Designing a minibinder for the ribonuclease P protein component

The target is the ribonuclease P protein component from Pseudomonadota.

Target sequence: MPIIERLKVRSDFLRVAATRKRWATPGLVLQVAKTPDEISDDGIIRVGFTASKKVGDAVTRNRARRRLREAVRQVMPAHATPGRDFVVIARANTVRRSYSDLITDLESALQKLDVWDNMNSPASGTEAAQ

Starting binder: QTFEEAYDQFLDEMMDRLEAMLDEAQDYDEKLLRRLAAAQAESAAEQERLKEEYDEQFQEFFDEKTDEFYDEFERKLKEFLAAQ

In silico complex, binder last:
Amino acid sequence: MPIIERLKVRSDFLRVAATRKRWATPGLVLQVAKTPDEISDDGIIRVGFTASKKVGDAVTRNRARRRLREAVRQVMPAHATPGRDFVVIARANTVRRSYSDLITDLESALQKLDVWDNMNSPASGTEAAQ
Amino acid sequence: QTFEEAYDQFLDEMMDRLEAMLDEAQDYDEKLLRRLAAAQAESAAEQERLKEEYDEQFQEFFDEKTDEFYDEFERKLKEFLAAQ
């Protein structure tokens, strides 16, 4: 299962934003790019979070990011293809959408972008710590 | 002016453009939400259809704006590298 690292650097956000691999769901937009070869690791994904200043005040924007981060932590370790950089973008409805709907949104986006690992593992040794 | 300093300024310019694009997409998203709230759907099925229509419109708008950003970023990067 991949370890999630935060994507924080401007050039990384720009590189991912310049990709044509993106999908909008009712509660979020997902963008993906391959992690650069010089820092790529088969056991790592990097995930960045962004919200337009027009989402609301700082409290609202931070709440949107927190909700997206929680959805990412629940879904991506088990299912996201490793060696990828992701950016998750808040939409106008992110803060009001139910958590279960945000989970479904993220799952569908990963599947649509073909970065969902749906191969059955004979030993599903998911030992994820809480 | 060093390459690193010039590249940093290039990144700042492109980040500003990305942020402006995201702000524009948010404005459009809010417009669609206001339109949905103003609609007087007569059934749950019609309300769901309207939500799907607005999500499709957002997807198209976001794709268009991101493609414009991608094309501009690629062009600007080529210009920057050629000037080095």

Every structure and binding effect described here is computed, and none is measured.

After Q26->N, D55->Q and F58->K, how well is the binder predicted to bind? Far less well than the starting design, with no reliable pose. In the starting binder, Q26 on the first helix rests against target S52, K54, V55 and A92. On the second, D55 forms a salt bridge with target R91, and F58 lies against target A24, V29 and R91. Lysine at 58 would put positive charge beside that arginine just as an acidic partner disappears, a plausible source of trouble.

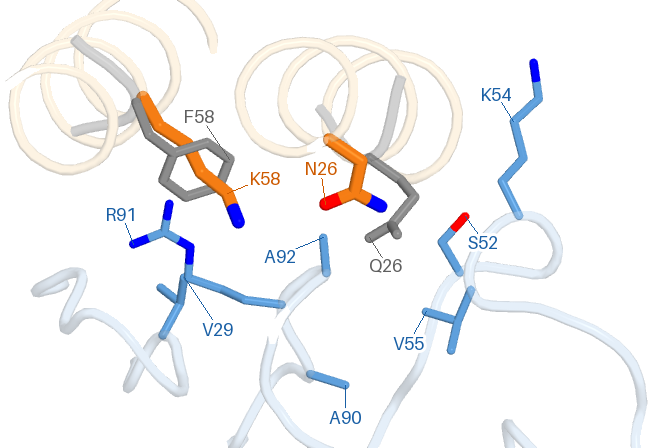
Q26->N and F58->K laid onto the earlier pose near target K54, V55, V29 and R91, with old side chains gray, new ones orange and target residues blue. Throughout, dashed lines are the polar contacts of just the one model drawn; some don't hold up in repeat predictions, and the text doesn't count them.

Are E30->Y, F58->L and D63->W predicted to be deleterious to binding? Yes, severely, and the mutant finds no dependable placement. Binder E30 normally touches target A92, while D63 pairs with target R22. Tryptophan cannot replace that charge pairing, and leucine, though hydrophobic, lacks the broad face of F58. Any of these changes could be responsible.

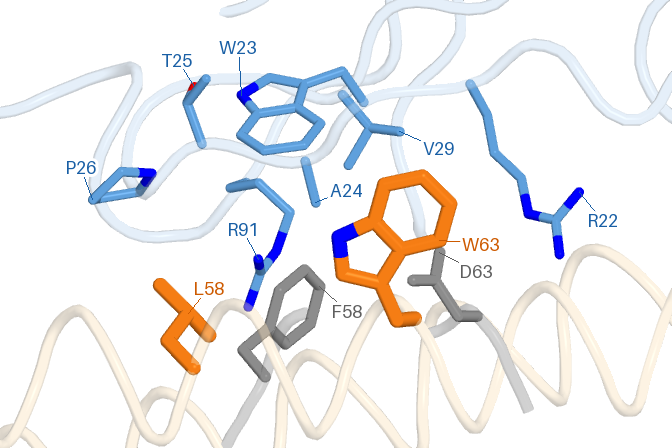
F58->L and D63->W near target R22, A24, V29 and R91.

What do L18->N and D27->G do to predicted affinity? They reduce it greatly. Binder L18 sits against L14 and A17 on a target helix, a nonpolar patch that asparagine only grazes. Glycine at 27 gives up the salt bridge to target K54 and may loosen the binder's first helix. Packing by binder D23, E30 and F73 also disappears, suggesting that the disturbance spreads.

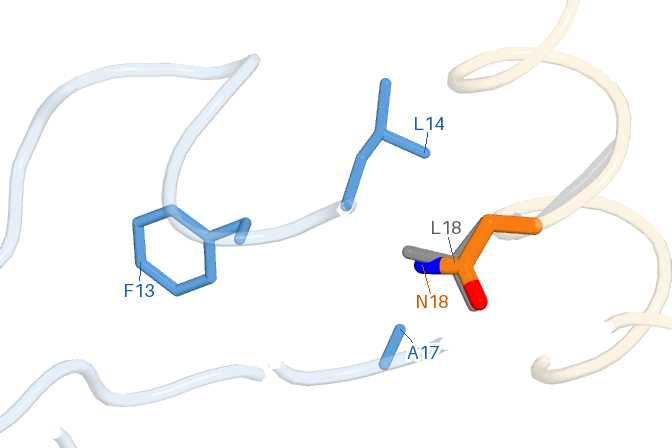
L18->N beside target F13, L14 and A17.

Is the mutant with M15->I and F69->I predicted to be better, worse or tied? Much worse, with no convincing pose. Binder M15 and F69 reach target L14 from different helices, and M15 also leans on target R10. Isoleucine keeps both positions hydrophobic but branches close to the backbone, so shape and reach may matter here as much as greasiness.

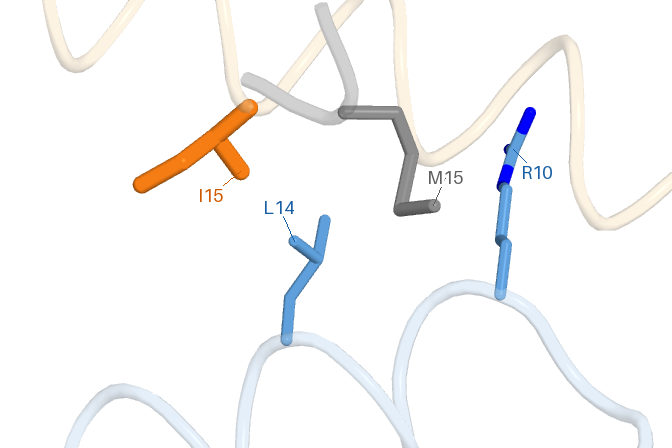
M15->I beside target R10 and L14.

Do E30->D and D67->P make the binder bind better? No, predicted binding falls sharply, and the complex cannot be placed with confidence. Aspartate shortens the binder side chain that touches target A92. Proline removes the salt bridges from binder D67 to target R20 and R22, and it cannot donate the backbone hydrogen bond a helix needs. That makes it the likelier culprit, though it is not tested alone.

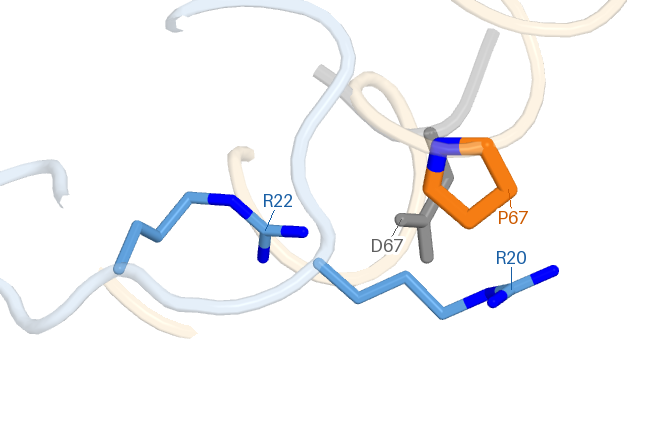
D67->P near target R20 and R22.

With D23->A, D27->N and F58->V, how well should the binder bind? Far less well, the prediction says, and no trustworthy pose emerges. Alanine cannot make the hydrogen bond from binder D23 to target S52, and asparagine lacks the charge that pairs D27 with target K54. Valine is probably too small to span target A24, V29 and R91 as F58 does.

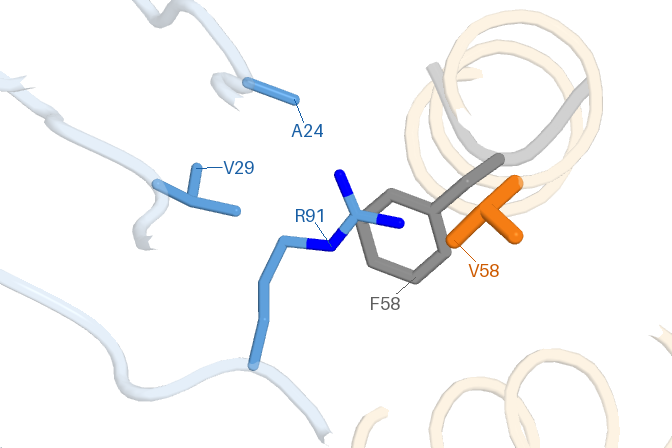
F58->V laid onto the earlier pose near target A24, V29 and R91.

Are D23->W and D55->M expected to harm binding? Yes, greatly. Binder W23 still touches target K54 but loses the hydrogen bond to S52, and binder Q26 and D27 lose packing on that same stretch. M55 spreads over target A24, T25 and P26 but gives up the salt bridge to R91. Extra nonpolar contact apparently does not pay for the lost polar partners.

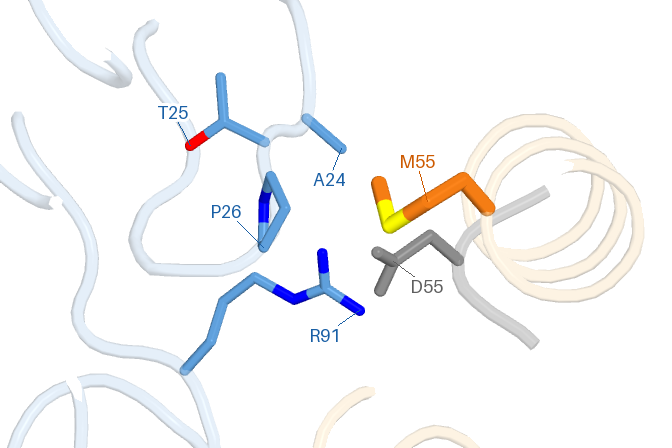
D55->M near target A24, T25, P26 and R91.

What happens to predicted affinity with K51->E, D55->T and F73->Y? It rises, and this mutant becomes the running best. Binder K51 has no lasting target contact, whereas E51 forms a salt bridge with R97 on a target loop. T55 touches target A24, T25 and P26, as methionine does, but also hydrogen-bonds to R91, against which binder D29 now packs too. Y73 keeps target L14 and loses A18. The new charge pair and threonine's mixed character are plausible reasons, but no change is isolated.

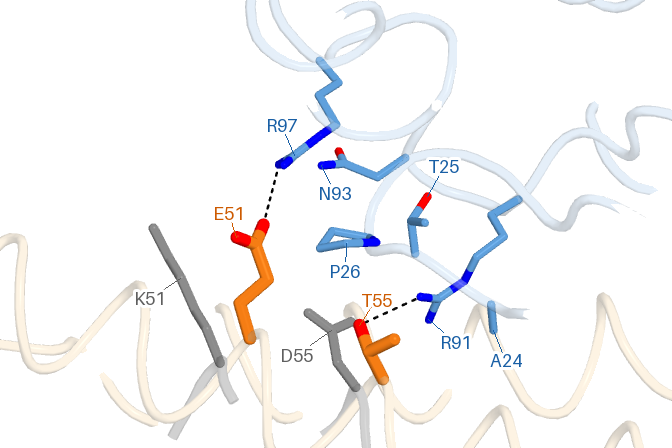
D55->T and K51->E near target A24, T25, P26, R91 and R97.

Against the new running best, do Q26->M, D29->K and F58->Y come out better, worse or tied? Far worse in the prediction, without a credible pose. Binder D29 pairs with target R91 and hydrogen-bonds to the backbone of A92, so lysine would turn attraction into repulsion. Methionine removes the polar tip of Q26, and tyrosine adds a hydroxyl to the F58 ring. With such company, we cannot tell whether tyrosine alone would be tolerated.

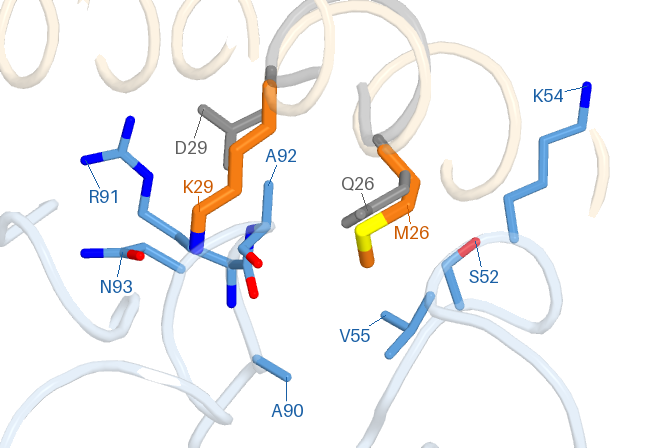
Q26->M and D29->K laid onto the earlier pose near target S52, K54, R91 and A92.

Do L22->H and Y70->A improve binding? Yes, predicted binding goes up, and both join the running best. Binder L22 rests on target I89, while histidine only brushes T50, S52 and I89. Alanine at 70 keeps the contact with target A18 without the large ring. Binder F69 gains target A17, and D71 regains a salt bridge with target R20 seen in the starting design. Removing the ring may let these neighbors settle closer, though the contacts at 22 and 70 do not themselves explain the gain.

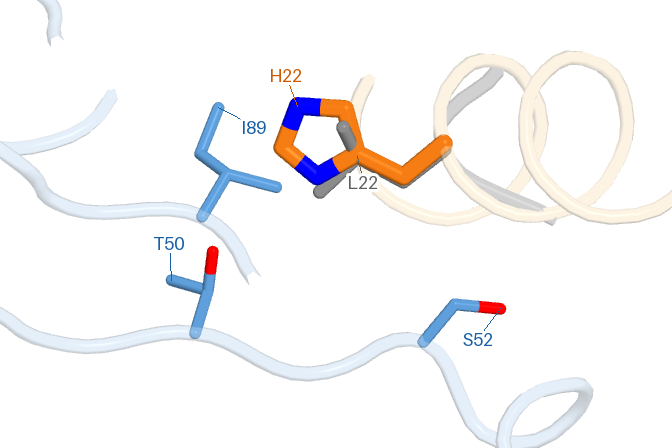
L22->H near target T50, S52 and I89.

After Y7->F and D63->A, how well is the binder expected to bind? Far less well than the running best. Binder Y7 only skims target S11, and phenylalanine has no lasting contact. Alanine at 63 loses the salt bridge to target R22, and the pose shifts, leaving it against target T50, A51 and S52. Binder L11 lets go of target R10, and D23 of target K53. A partner for R22 may help keep the binder in register.

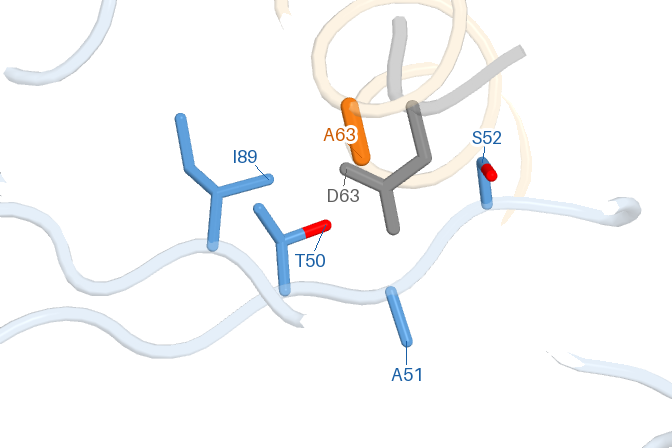
D63->A near target T50, A51, S52 and I89, with the old binder laid onto the new pose.

Are L11->N, L18->D and D29->N deleterious in the prediction? Yes, strongly, and no reliable pose remains. Binder L11 lies against target R10 and S11, and L18 against target L14 and A17. Both become polar, and burying aspartate against that second, nonpolar patch should be costly. Asparagine at 29 also removes the charge that pairs with target R91.

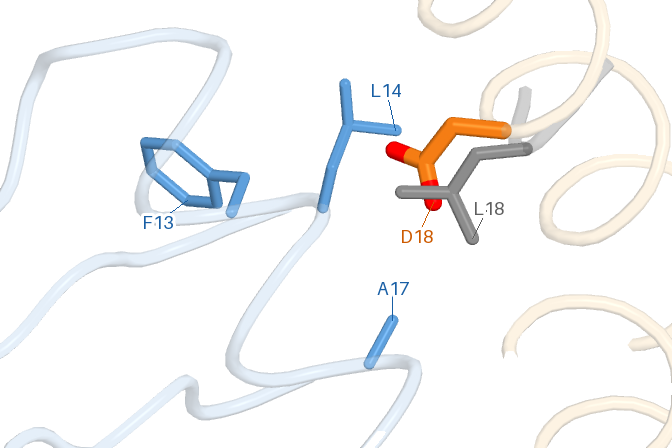
L18->D laid onto the earlier pose beside target F13, L14 and A17.

What do E30->V and Q59->I do to computed affinity? They reduce it, plainly though not drastically. Valine hardly reaches target A92, which binder E30 touches. Binder Q59 lies along a target strand at W23 and A24 and hydrogen-bonds to the A24 backbone, while isoleucine keeps only the packing on A24. Both replacements are shorter and branched near the backbone, so lost reach may be the cause.

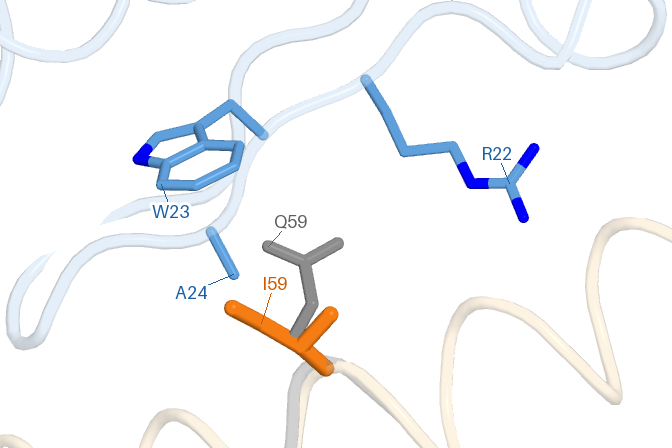
Q59->I near target R22, W23 and A24.

Would the prediction call F58->Q with A70->Q better, worse or a tie? Far worse, with no settled pose. Glutamine at 58 puts a polar amide where the binder's ring covers target A24, V29 and R91. At 70 it adds length beside target A18, but the starting design accommodates tyrosine there, so size alone is an unlikely explanation. Suspicion falls more heavily on losing F58.

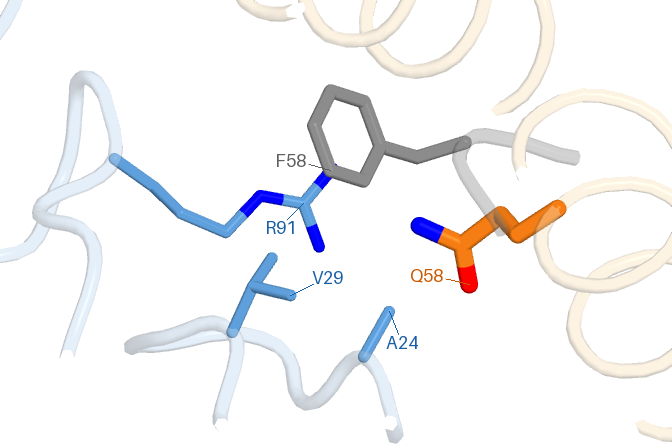
F58->Q near target A24, V29 and R91.

Do Q59->M, D63->N and E74->D strengthen binding? No, predicted binding stays about the same, and the running best stands. Binder M59 loses the backbone hydrogen bond but still lies on both target W23 and A24, which suggests that reach matters more than that bond. N63 trades the salt bridge with target R22 for a hydrogen bond, an option alanine and tryptophan would not supply in the same way. D74 preserves the salt bridge that binder E74 makes with target R20.

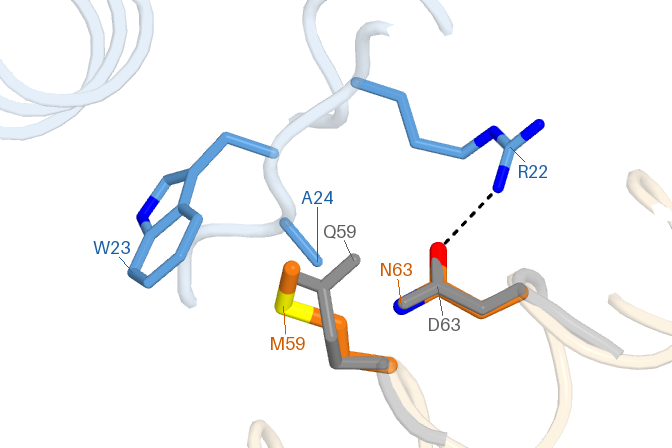
Q59->M and D63->N near target R22, W23 and A24.

Given D12->E and L18->K, how well is the binder predicted to bind? Far less well, and its position becomes uncertain. Glutamate keeps the charge with which binder D12 pairs with target R10, so it looks like the milder change. Lysine brings a charge to target L14 and A17. Asparagine, aspartate and lysine at binder position 18 all accompany large losses, pointing to a need for a hydrophobic side chain.

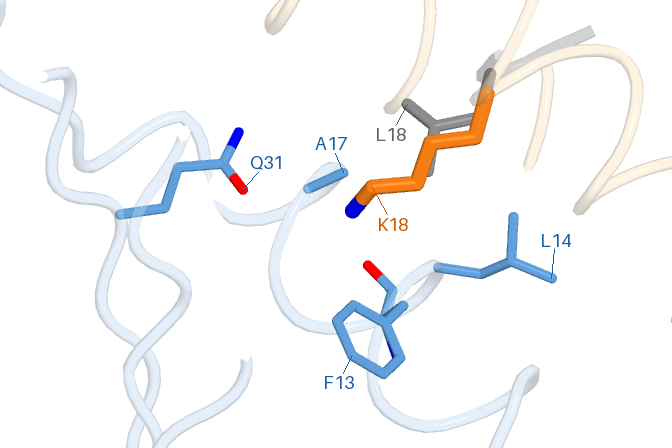
L18->K laid onto the earlier pose near target F13, L14, A17 and Q31.

Are R35->F, T66->G and E68->A expected to be deleterious? No, they are about neutral together, and the running best is unchanged. Binder positions 35 and 68 have no lasting target contact before or after. T66 rests against target R22, which glycine scarcely touches, so that packing seems dispensable, perhaps because binder D63 and D67 also engage this arginine.

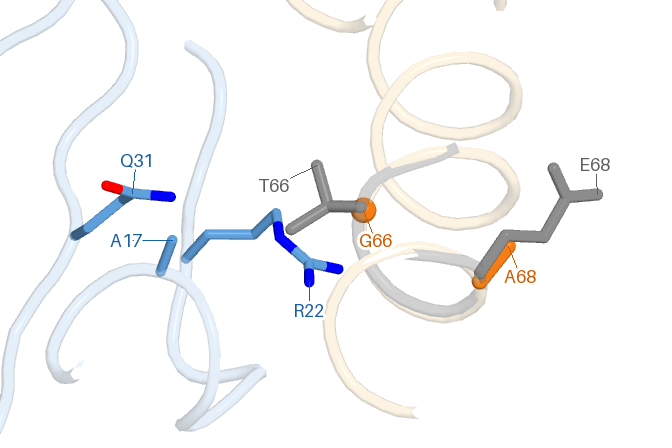
T66->G and E68->A, shown with target A17, R22 and Q31.

The best design overall carries L22->H, K51->E, D55->T, Y70->A and F73->Y. It has a confidently modelled interface and is predicted to bind far better than the starting design.

Final binder: QTFEEAYDQFLDEMMDRLEAMHDEAQDYDEKLLRRLAAAQAESAAEQERLEEEYTEQFQEFFDEKTDEFADEYERKLKEFLAAQ

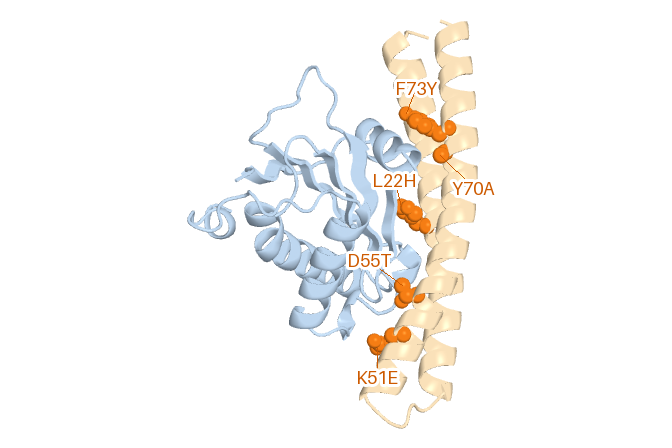
The whole final complex, with the target pale blue, the binder pale orange and side chains that differ from the start as orange spheres.

So what does this target want? The predictions favor hydrophobic contacts surrounded by partners for its many positive charges, although every mutant combines changes, so individual roles are inferred. Binder M15, L18 and F69 cover the target helix around L14 and A17, with L11 alongside. F58 and F62 cover the strand surface around target V29, and every mutant that replaces F58 loses a reliable pose.

Around these, the favored design has acidic side chains: binder D8 and D12 for target R10, D23 and D27 for K53 and K54, D29 for R91, E51 for R97, D63 and D67 for R22, and D71 and E74 for R20. It keeps Q26 against the target's S52 to V55 stretch, a small hydrogen-bonding threonine at 55 and a long side chain at 59. Asparagine appears acceptable at 63, and alanine suffices at 70.

The predictions argue against polar or charged residues in the hydrophobic patches, positive charge near target R91, short branched replacements for long contacting side chains, proline within the binding helix, and leaving target R22 without a polar partner at binder position 63.